Engineer: The target is an exonuclease domain-containing protein, with the sequence: MTTRKPLNLNAGPLVWIDCEMTGLDPSKDKILEIAVLITNGNLDLVDDGIEYVIRTDKKYLDGMDEWCTKQHGFSGLTKACLESQFTLSFVREKVLQYIKEWIPDQRVGVLAGNSVHADRSFLVQEMPDVVNWLHYRIVDVSSIKELHRRWYNKRMPSLSTPQEIKHRALDDIRGSIRELKWYRENIFVSPEALPPPARR

The starting minibinder is: MSLEEQIGASLFEIYRMFFDMYREGENAESKRLADRYFELAYAFADGKINEEFKREVDELYPRVERAYEEMLAQ

Predicted complex (target, then binder):
């Protein structure tokens, strides 16, 4: 059992979330899988995170478009959803409990991920207490990706292993953290290189 | 980069392009490209890593890239 050491505001905690869904519309589509990793502001993981596949009625899985059907079939997620013993109610309580254990102060943790505004839209619908525990701002790696594409070399690092090509939620978060670390090391100026603050 | 990393990088970029193109009403060519992608993704997930496989992935990449660029020009 790992002794937990909570993160306060000064630690700059990021709550990394990735969801797999039945589609793109949060008003009708469902979250199928959620993964959560927590880092401090330096992108150091606090533990191995959590991941849950949510028990999902067959009708929602059968209603997916062709791409989602193939992708979630390829990854094994569709079968896992049919077989999962975890309800949405159980999962959202476990996710909230996990976040509170590491970040006990409300609105201190900042939601992070890749295109995470889309995940957030689903979380507002299905796990609103999770969203309400977090700060209203986000750290979206895709925003930095878009700036990198416009201002720098268009060749982006892609780091997919045979396991990660399945795009399950936890693997995708780990990829997003790696991508942000790459941007920190390759396109952000180090703090030591910044000029001293102006007097005024 | 290792051969595995090169193949993985190309397949990841293909995945991203399809994700961005993800919409109802895909035409027959887009469907064929997606089917080919999943065939290669299954093989890669099963550990297929060799120069011939890399050439198969390299053959798919520009076809998907062209379709993606055509979408962006809309």
């Amino acid at each position: 059992m790992t002794t937990r050491k909570p993160l306060n505001l000064n630690a700059g905690p990021l709550v990394w979330i990735d969801c797999e869904m039945t589609g793109l519309d949060p008003s009708k589509d469902k979250i199928l899988e959620i993964a959560v990793l927590i880092t401090n502001g330096n992108l150091d993981l606090v533990d191995d995170g959590i991941e849950y596949v949510i028990r999902t009625d067959k009708k929602y899985l059968d209603g997916m478009d062709e791409w989602c059907t193939k992708q979630h079939g390829f990854s094994g997620l569709t079968k896992a959803c049919l077989e999962s013993q975890f309800t949405l109610s159980f999962v959202r309580e476990k996710v909230l409990q996990y976040i509170k254990e590491w970040i006990p102060d409300q609105r201190v943790g900042v939601l992070a991920g890749n295109s995470v505004h889309a995940d957030r839209s689903f979380l507002v619908q299905e796990m609103p207490d999770v969203v309400n525990w977090l700060h209203y701002r986000i750290v979206d790696v895709s925003s930095i990706k878009e700036l990198h594409r416009r201002w720098y070399n268009k060749r982006m690092p892609s780091l997919s292993t045979p396991q990660e090509i399945k795009h399950r939620a936890l693997d995708d978060i780990r990829g997003s953290i790696r991508e942000l670390k790459w941007y920190r090391e390759n396109i952000f100026v180090s703090p030591e290189a910044l000029p001293p603050p102006a007097r005024r | 980069m290792s051969l595995e990393e090169q193949i993985g990088a190309s397949l990841f970029e293909i995945y991203r392009m399809f994700f961005d193109m993800y919409r109802e009403g895909e035409n027959a060519e887009s469907k064929r490209l997606a089917d080919r992608y999943f065939e290669l993704a299954y093989a890669f997930a099963d550990g297929k890593i060799n120069e011939e496989f890399k050439r198969e992935v390299d053959e798919l990449y520009p076809r998907v890239e062209r379709a993606y660029e055509e979408m962006l020009a809309q």

All structures, and all gains or losses in binding, are computed rather than measured.

Is the binder mutation pair E4K and A9I harmful or helpful to the complex with the target?

Analyst: Harmful, by prediction, so the starting design remains the running best. In the binder's first helix, E4 rests against target P162, whereas K4 finds no lasting partner. Binder A9 only grazes target S158, and the larger isoleucine reaches target S160 and P162. Either mutation could be responsible.

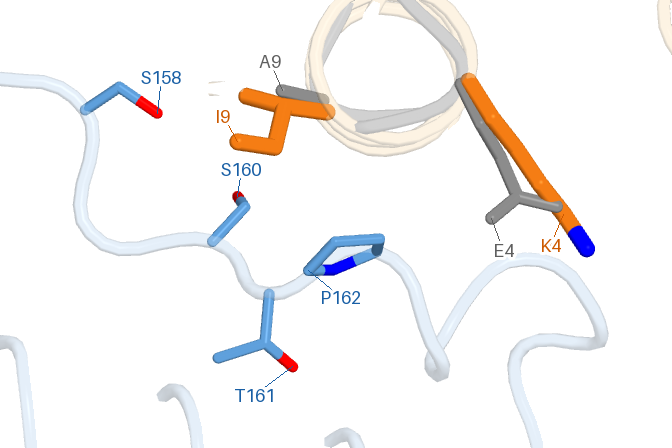
E4K and A9I near target S158, S160 and P162, with the old binder overlaid on the new pose, old side chains in gray, new ones in orange and target residues in blue. Dashes in these pictures mark polar contacts in a single prediction; the text goes by what most predictions agree on, which may be fewer bonds.

Engineer: Does the variant with Y15R and Y37R retain less affinity than the running best?

Analyst: Yes, it is predicted to retain far less. Binder Y15 in the first helix and Y37 in the second both lie against target W67, and Y15 also meets target H167. The variant cannot be placed reliably, so its contacts are unknown. Flexible, charged arginines are plausibly poor substitutes for rings beside a tryptophan.

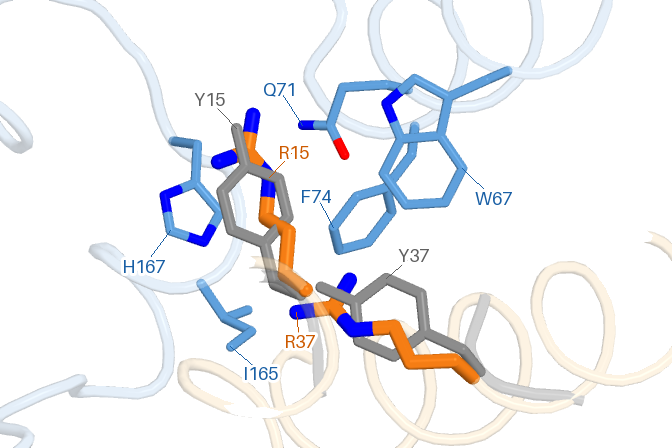
Y15R and Y37R overlaid on the earlier design's pose, near target W67, Q71 and H167.

Engineer: Would A45L be considered an affinity-maturing change?

Analyst: No, predicted affinity stays about flat, and alanine is kept. A45, in the binder's second helix, touches target F74. Leucine keeps that contact and extends to target I165 and K166, so there appears to be room for it, but the extra reach brings no clear benefit.

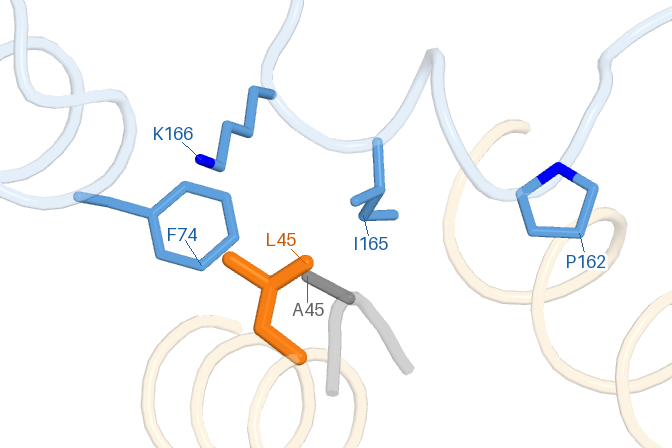
A45L with target F74, I165 and K166.

Engineer: What's the verdict on E13D with A45M?

Analyst: Unfavourable, with weaker predicted binding. Binder E13, in the first helix, skims target S158, and the shorter aspartate forms a hydrogen bond to it. Binder M45 reaches target F74, I165 and K166, as leucine does. These added contacts don't explain the decline, and neither mutation is kept.

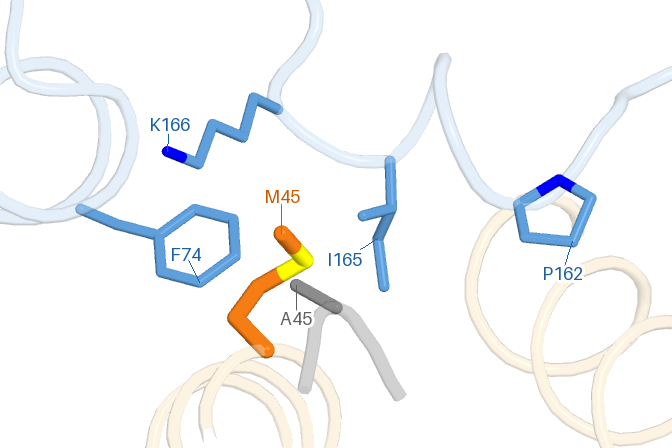
A45M with target F74, I165 and K166.

Engineer: If L11K and A41M were the only differences from the running best, would binding remain the same?

Analyst: No, it is predicted to decrease sharply. Binder position 11, in the first helix, contacts target I165 as either leucine or lysine. In the second helix, M41 keeps alanine's contact with target F74 and adds target I165. A charge beside that nonpolar isoleucine may be costly, or methionine may crowd the site, but the pair doesn't separate these possibilities.

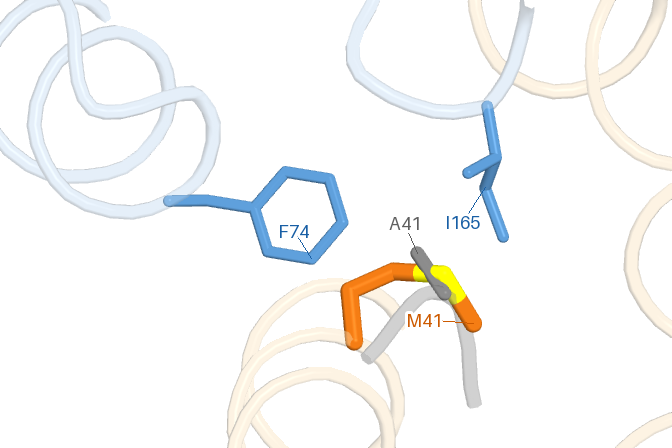
A41M with target F74 and I165.

Engineer: Would the variant with Y22L and F44L bind the target less well than the running best?

Analyst: Yes, much less well in the predictions. Y22, in the binder's first helix, sits against target L24, D65, W67 and C68 and hydrogen-bonds to D65. Leucine has no hydroxyl and retains only the W67 contact. F44, in the binder's second helix, covers target T161, P162 and I165, while L44 holds no stable contact. Both leucines seem too short for these surfaces, though each one's share of the loss is unknown.

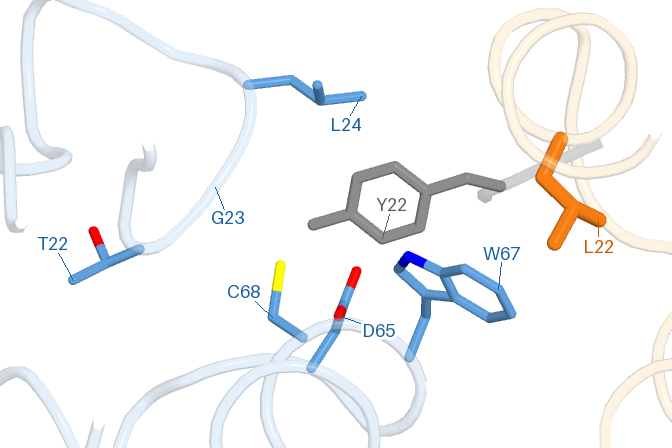
Y22L with target L24, D65, W67 and C68.

Engineer: Is A9S together with F18Y harmful or helpful to the complex?

Analyst: Very harmful, according to the predictions. In the binder's first helix, A9 lies at the fringe of target S158 and F18 leans on target W67. No trustworthy arrangement emerges for the variant. Each mutation adds a hydroxyl, which can be costly if buried without a partner, but that is only a possible cause.

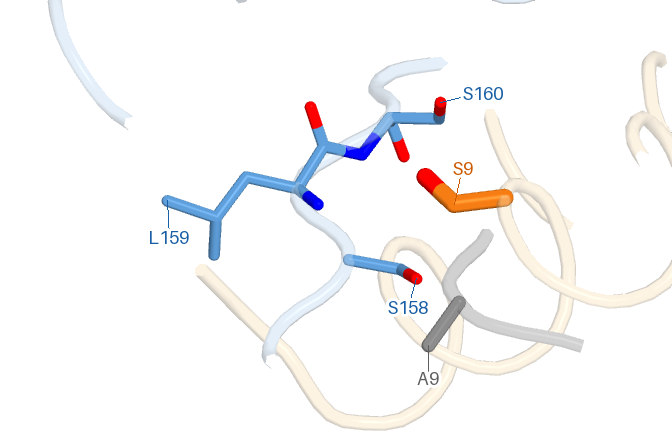
A9S overlaid on the earlier design's pose, near target S158, L159 and S160.

Engineer: Does the D35S variant retain less affinity than the running best?

Analyst: No, it retains about the same computed affinity, so the starting design stays. D35, in the binder's second helix, forms a salt bridge with target K70 but also sits near the negative target E66. Serine removes that repulsion and hydrogen-bonds to K70 instead. The loss and the relief may roughly cancel.

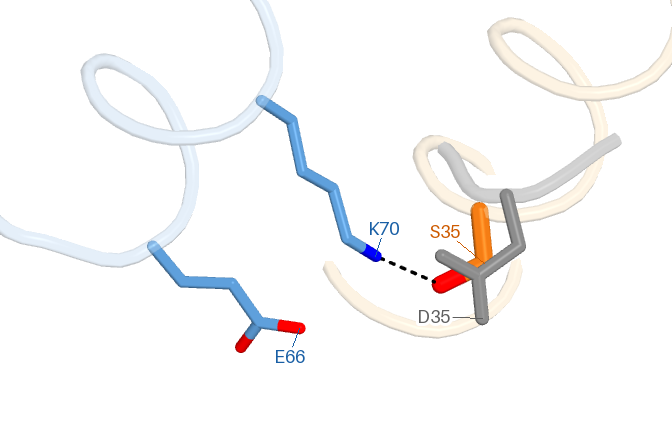
D35S with target E66 and K70.

Engineer: Would A9L count as an affinity-maturing change?

Analyst: No, it erodes predicted affinity. Binder A9 just brushes target S158, whereas leucine settles against target S160. This mutation stands alone, so the cost belongs to position 9, although the contacts don't show why. Every replacement so far appears in a weaker variant, suggesting that a small, nonpolar side chain suits this spot beside the target loop.

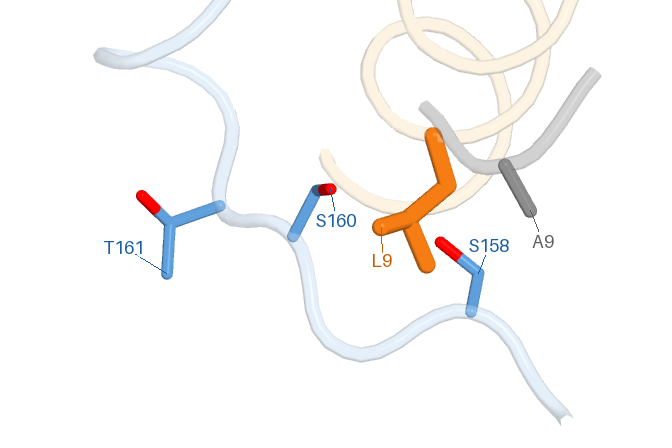
A9L with target S158, S160 and T161.

Engineer: What's the verdict on E13Q?

Analyst: Neutral. Modelled binding is essentially unchanged, and binder E13 stays. Glutamate and glutamine both make only glancing contact with target S158, so the charge here seems to matter little in this design.

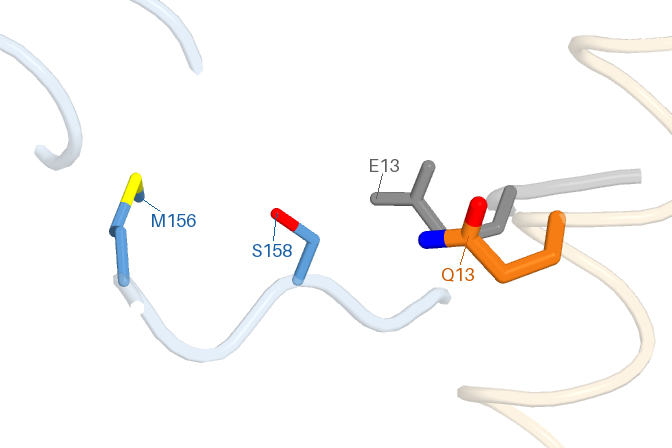
E13Q with target M156 and S158.

Engineer: If F38E were the only difference from the running best, would binding remain the same?

Analyst: No, it is expected to fall steeply. F38, in the binder's second helix, nestles among W67, K70, Q71 and F74 on a target helix. With glutamate there is no dependable model of the complex. Although target K70 offers an opposite charge, this patch probably needs a broad nonpolar side chain against its aromatic rings.

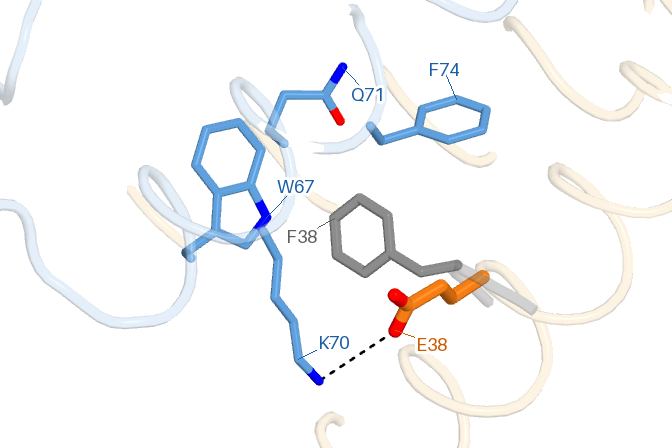
F38E with target W67, K70, Q71 and F74.

Engineer: Would the variant with G8A and R16D bind less well than the running best?

Analyst: No, it is predicted to bind better, and it becomes the running best. Both positions are in the binder's first helix. G8 hardly reaches target S160, while alanine's methyl group meets target P162, and alanine generally stabilizes helices relative to glycine. Binder R16 places a positive charge near target K145, and aspartate removes it without making a steady contact of its own. Binder F12 also gains contact with target E164 and I165. Better packing, a firmer helix or reduced repulsion could each contribute.

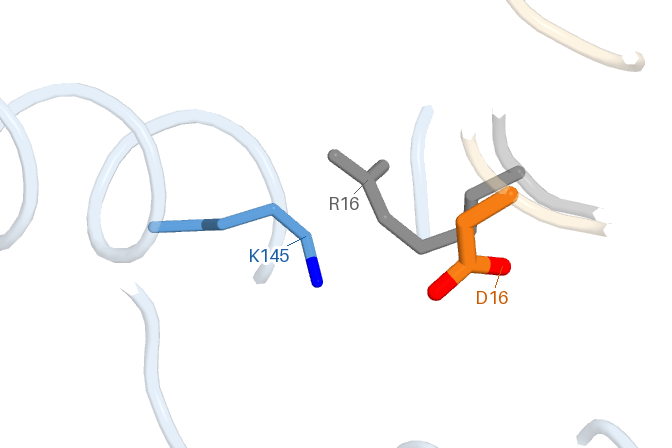
R16D with target K145.

Engineer: On this running best, is D35S harmful or helpful to the complex?

Analyst: Helpful, in the predictions, and it is carried forward with G8A and R16D. As before, binder S35 trades the salt bridge to target K70 for a hydrogen bond and removes a like charge near target E66. The same exchange is neutral in the starting design, so its value appears to depend on the rest of the binder. The local contacts don't explain the difference.

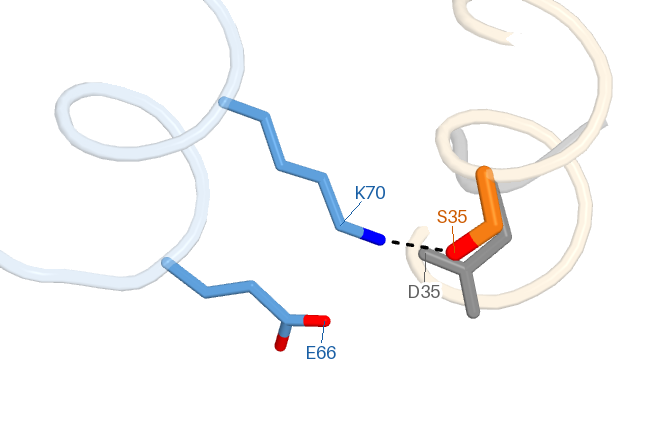
D35S with target E66 and K70.

Engineer: Does the variant with E5A and A8V retain less affinity than the running best?

Analyst: Yes, its predicted affinity is far lower, so neither mutation is kept. In the running best, first-helix residues E5 and A8 both touch target P162. A5 loses that contact, while V8 maintains it. The lost contact may matter, or the branched valine may fit poorly and weaken the helix.

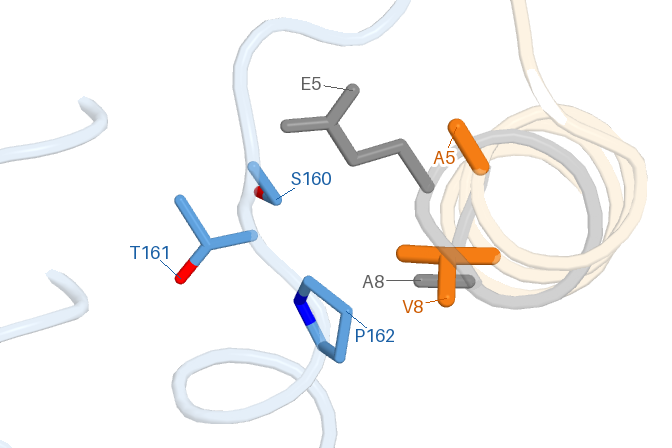
E5A and A8V with target S160, T161 and P162.

Engineer: Would F18L with Y68W be considered an affinity-maturing change?

Analyst: Yes, it matures predicted affinity, and the variant becomes the running best. Binder L18 still contacts target W67, so that contact doesn't require a ring. In the binder's third helix, Y68 has no persistent target partner, while tryptophan lightly touches target R149 and R155. Elsewhere, binder E65 gains a salt bridge to target R155, and binder F38 loses contact with target F74. That bridge also appears with A45L and A9L, which bring no improvement, so it is unlikely to be the whole explanation. Neither mutation can be credited alone.

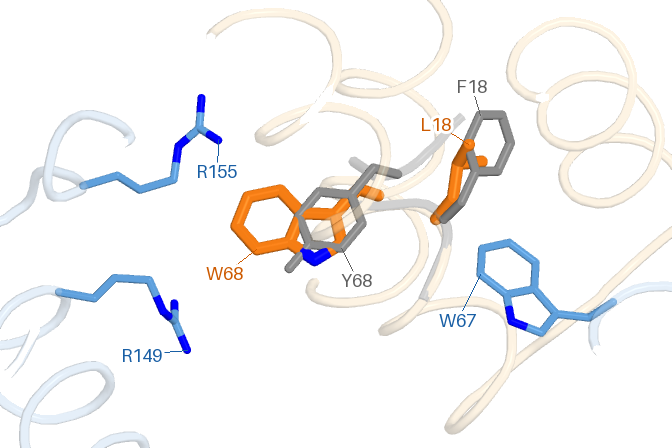
F18L and Y68W with target W67, R149 and R155.

Engineer: Which design is best overall?

Analyst: The one carrying G8A, R16D, F18L, D35S and Y68W, which is predicted to bind far better than the start and has a confidently modelled interface. Its sequence is: MSLEEQIAASLFEIYDMLFDMYREGENAESKRLASRYFELAYAFADGKINEEFKREVDELYPRVERAWEEMLAQ

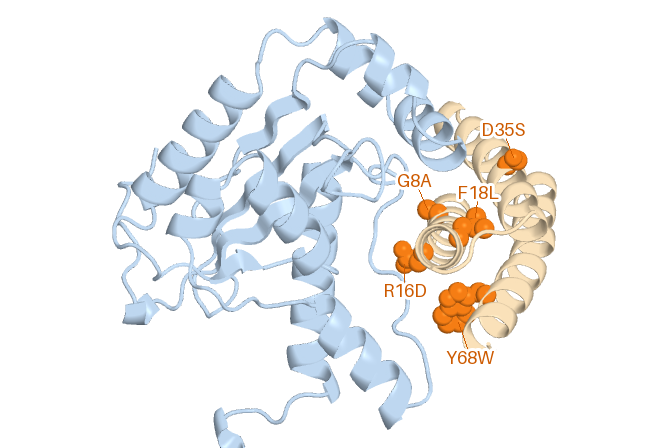
The whole final complex, with the target in pale blue, the binder in pale orange and the side chains that differ from the start as orange spheres.

Engineer: What does this target want from a binder?

Analyst: The predictions favour aromatic and nonpolar side chains over two areas. Around target W67, these are binder Y15, L18, F19, Y22, A34 and F38, with Y22 also hydrogen-bonding to target D65, and binder A41, Y42 and A45 covering nearby target F74. Along the target loop containing P162 and I165, they are binder A8, L11, F12 and F44. The case for F38 is the clearest because it is changed alone, while support for L11, Y15, Y22 and F44 comes from paired mutations.

Around those areas, the predictions favour alanine at binder positions 8 and 9, and a small, neutral hydrogen-bonding residue at 35, at least alongside A8 and D16. Binder E13, Y61 and E65 supply polar partners for target R155. The predictions argue against putting charges into the nonpolar patches, shortening Y22 and F44 together, or adding bulk at position 9, and they suggest avoiding like charges near target E66 and K145. Extra contact alone, as at binder position 45, is no assurance of stronger predicted binding.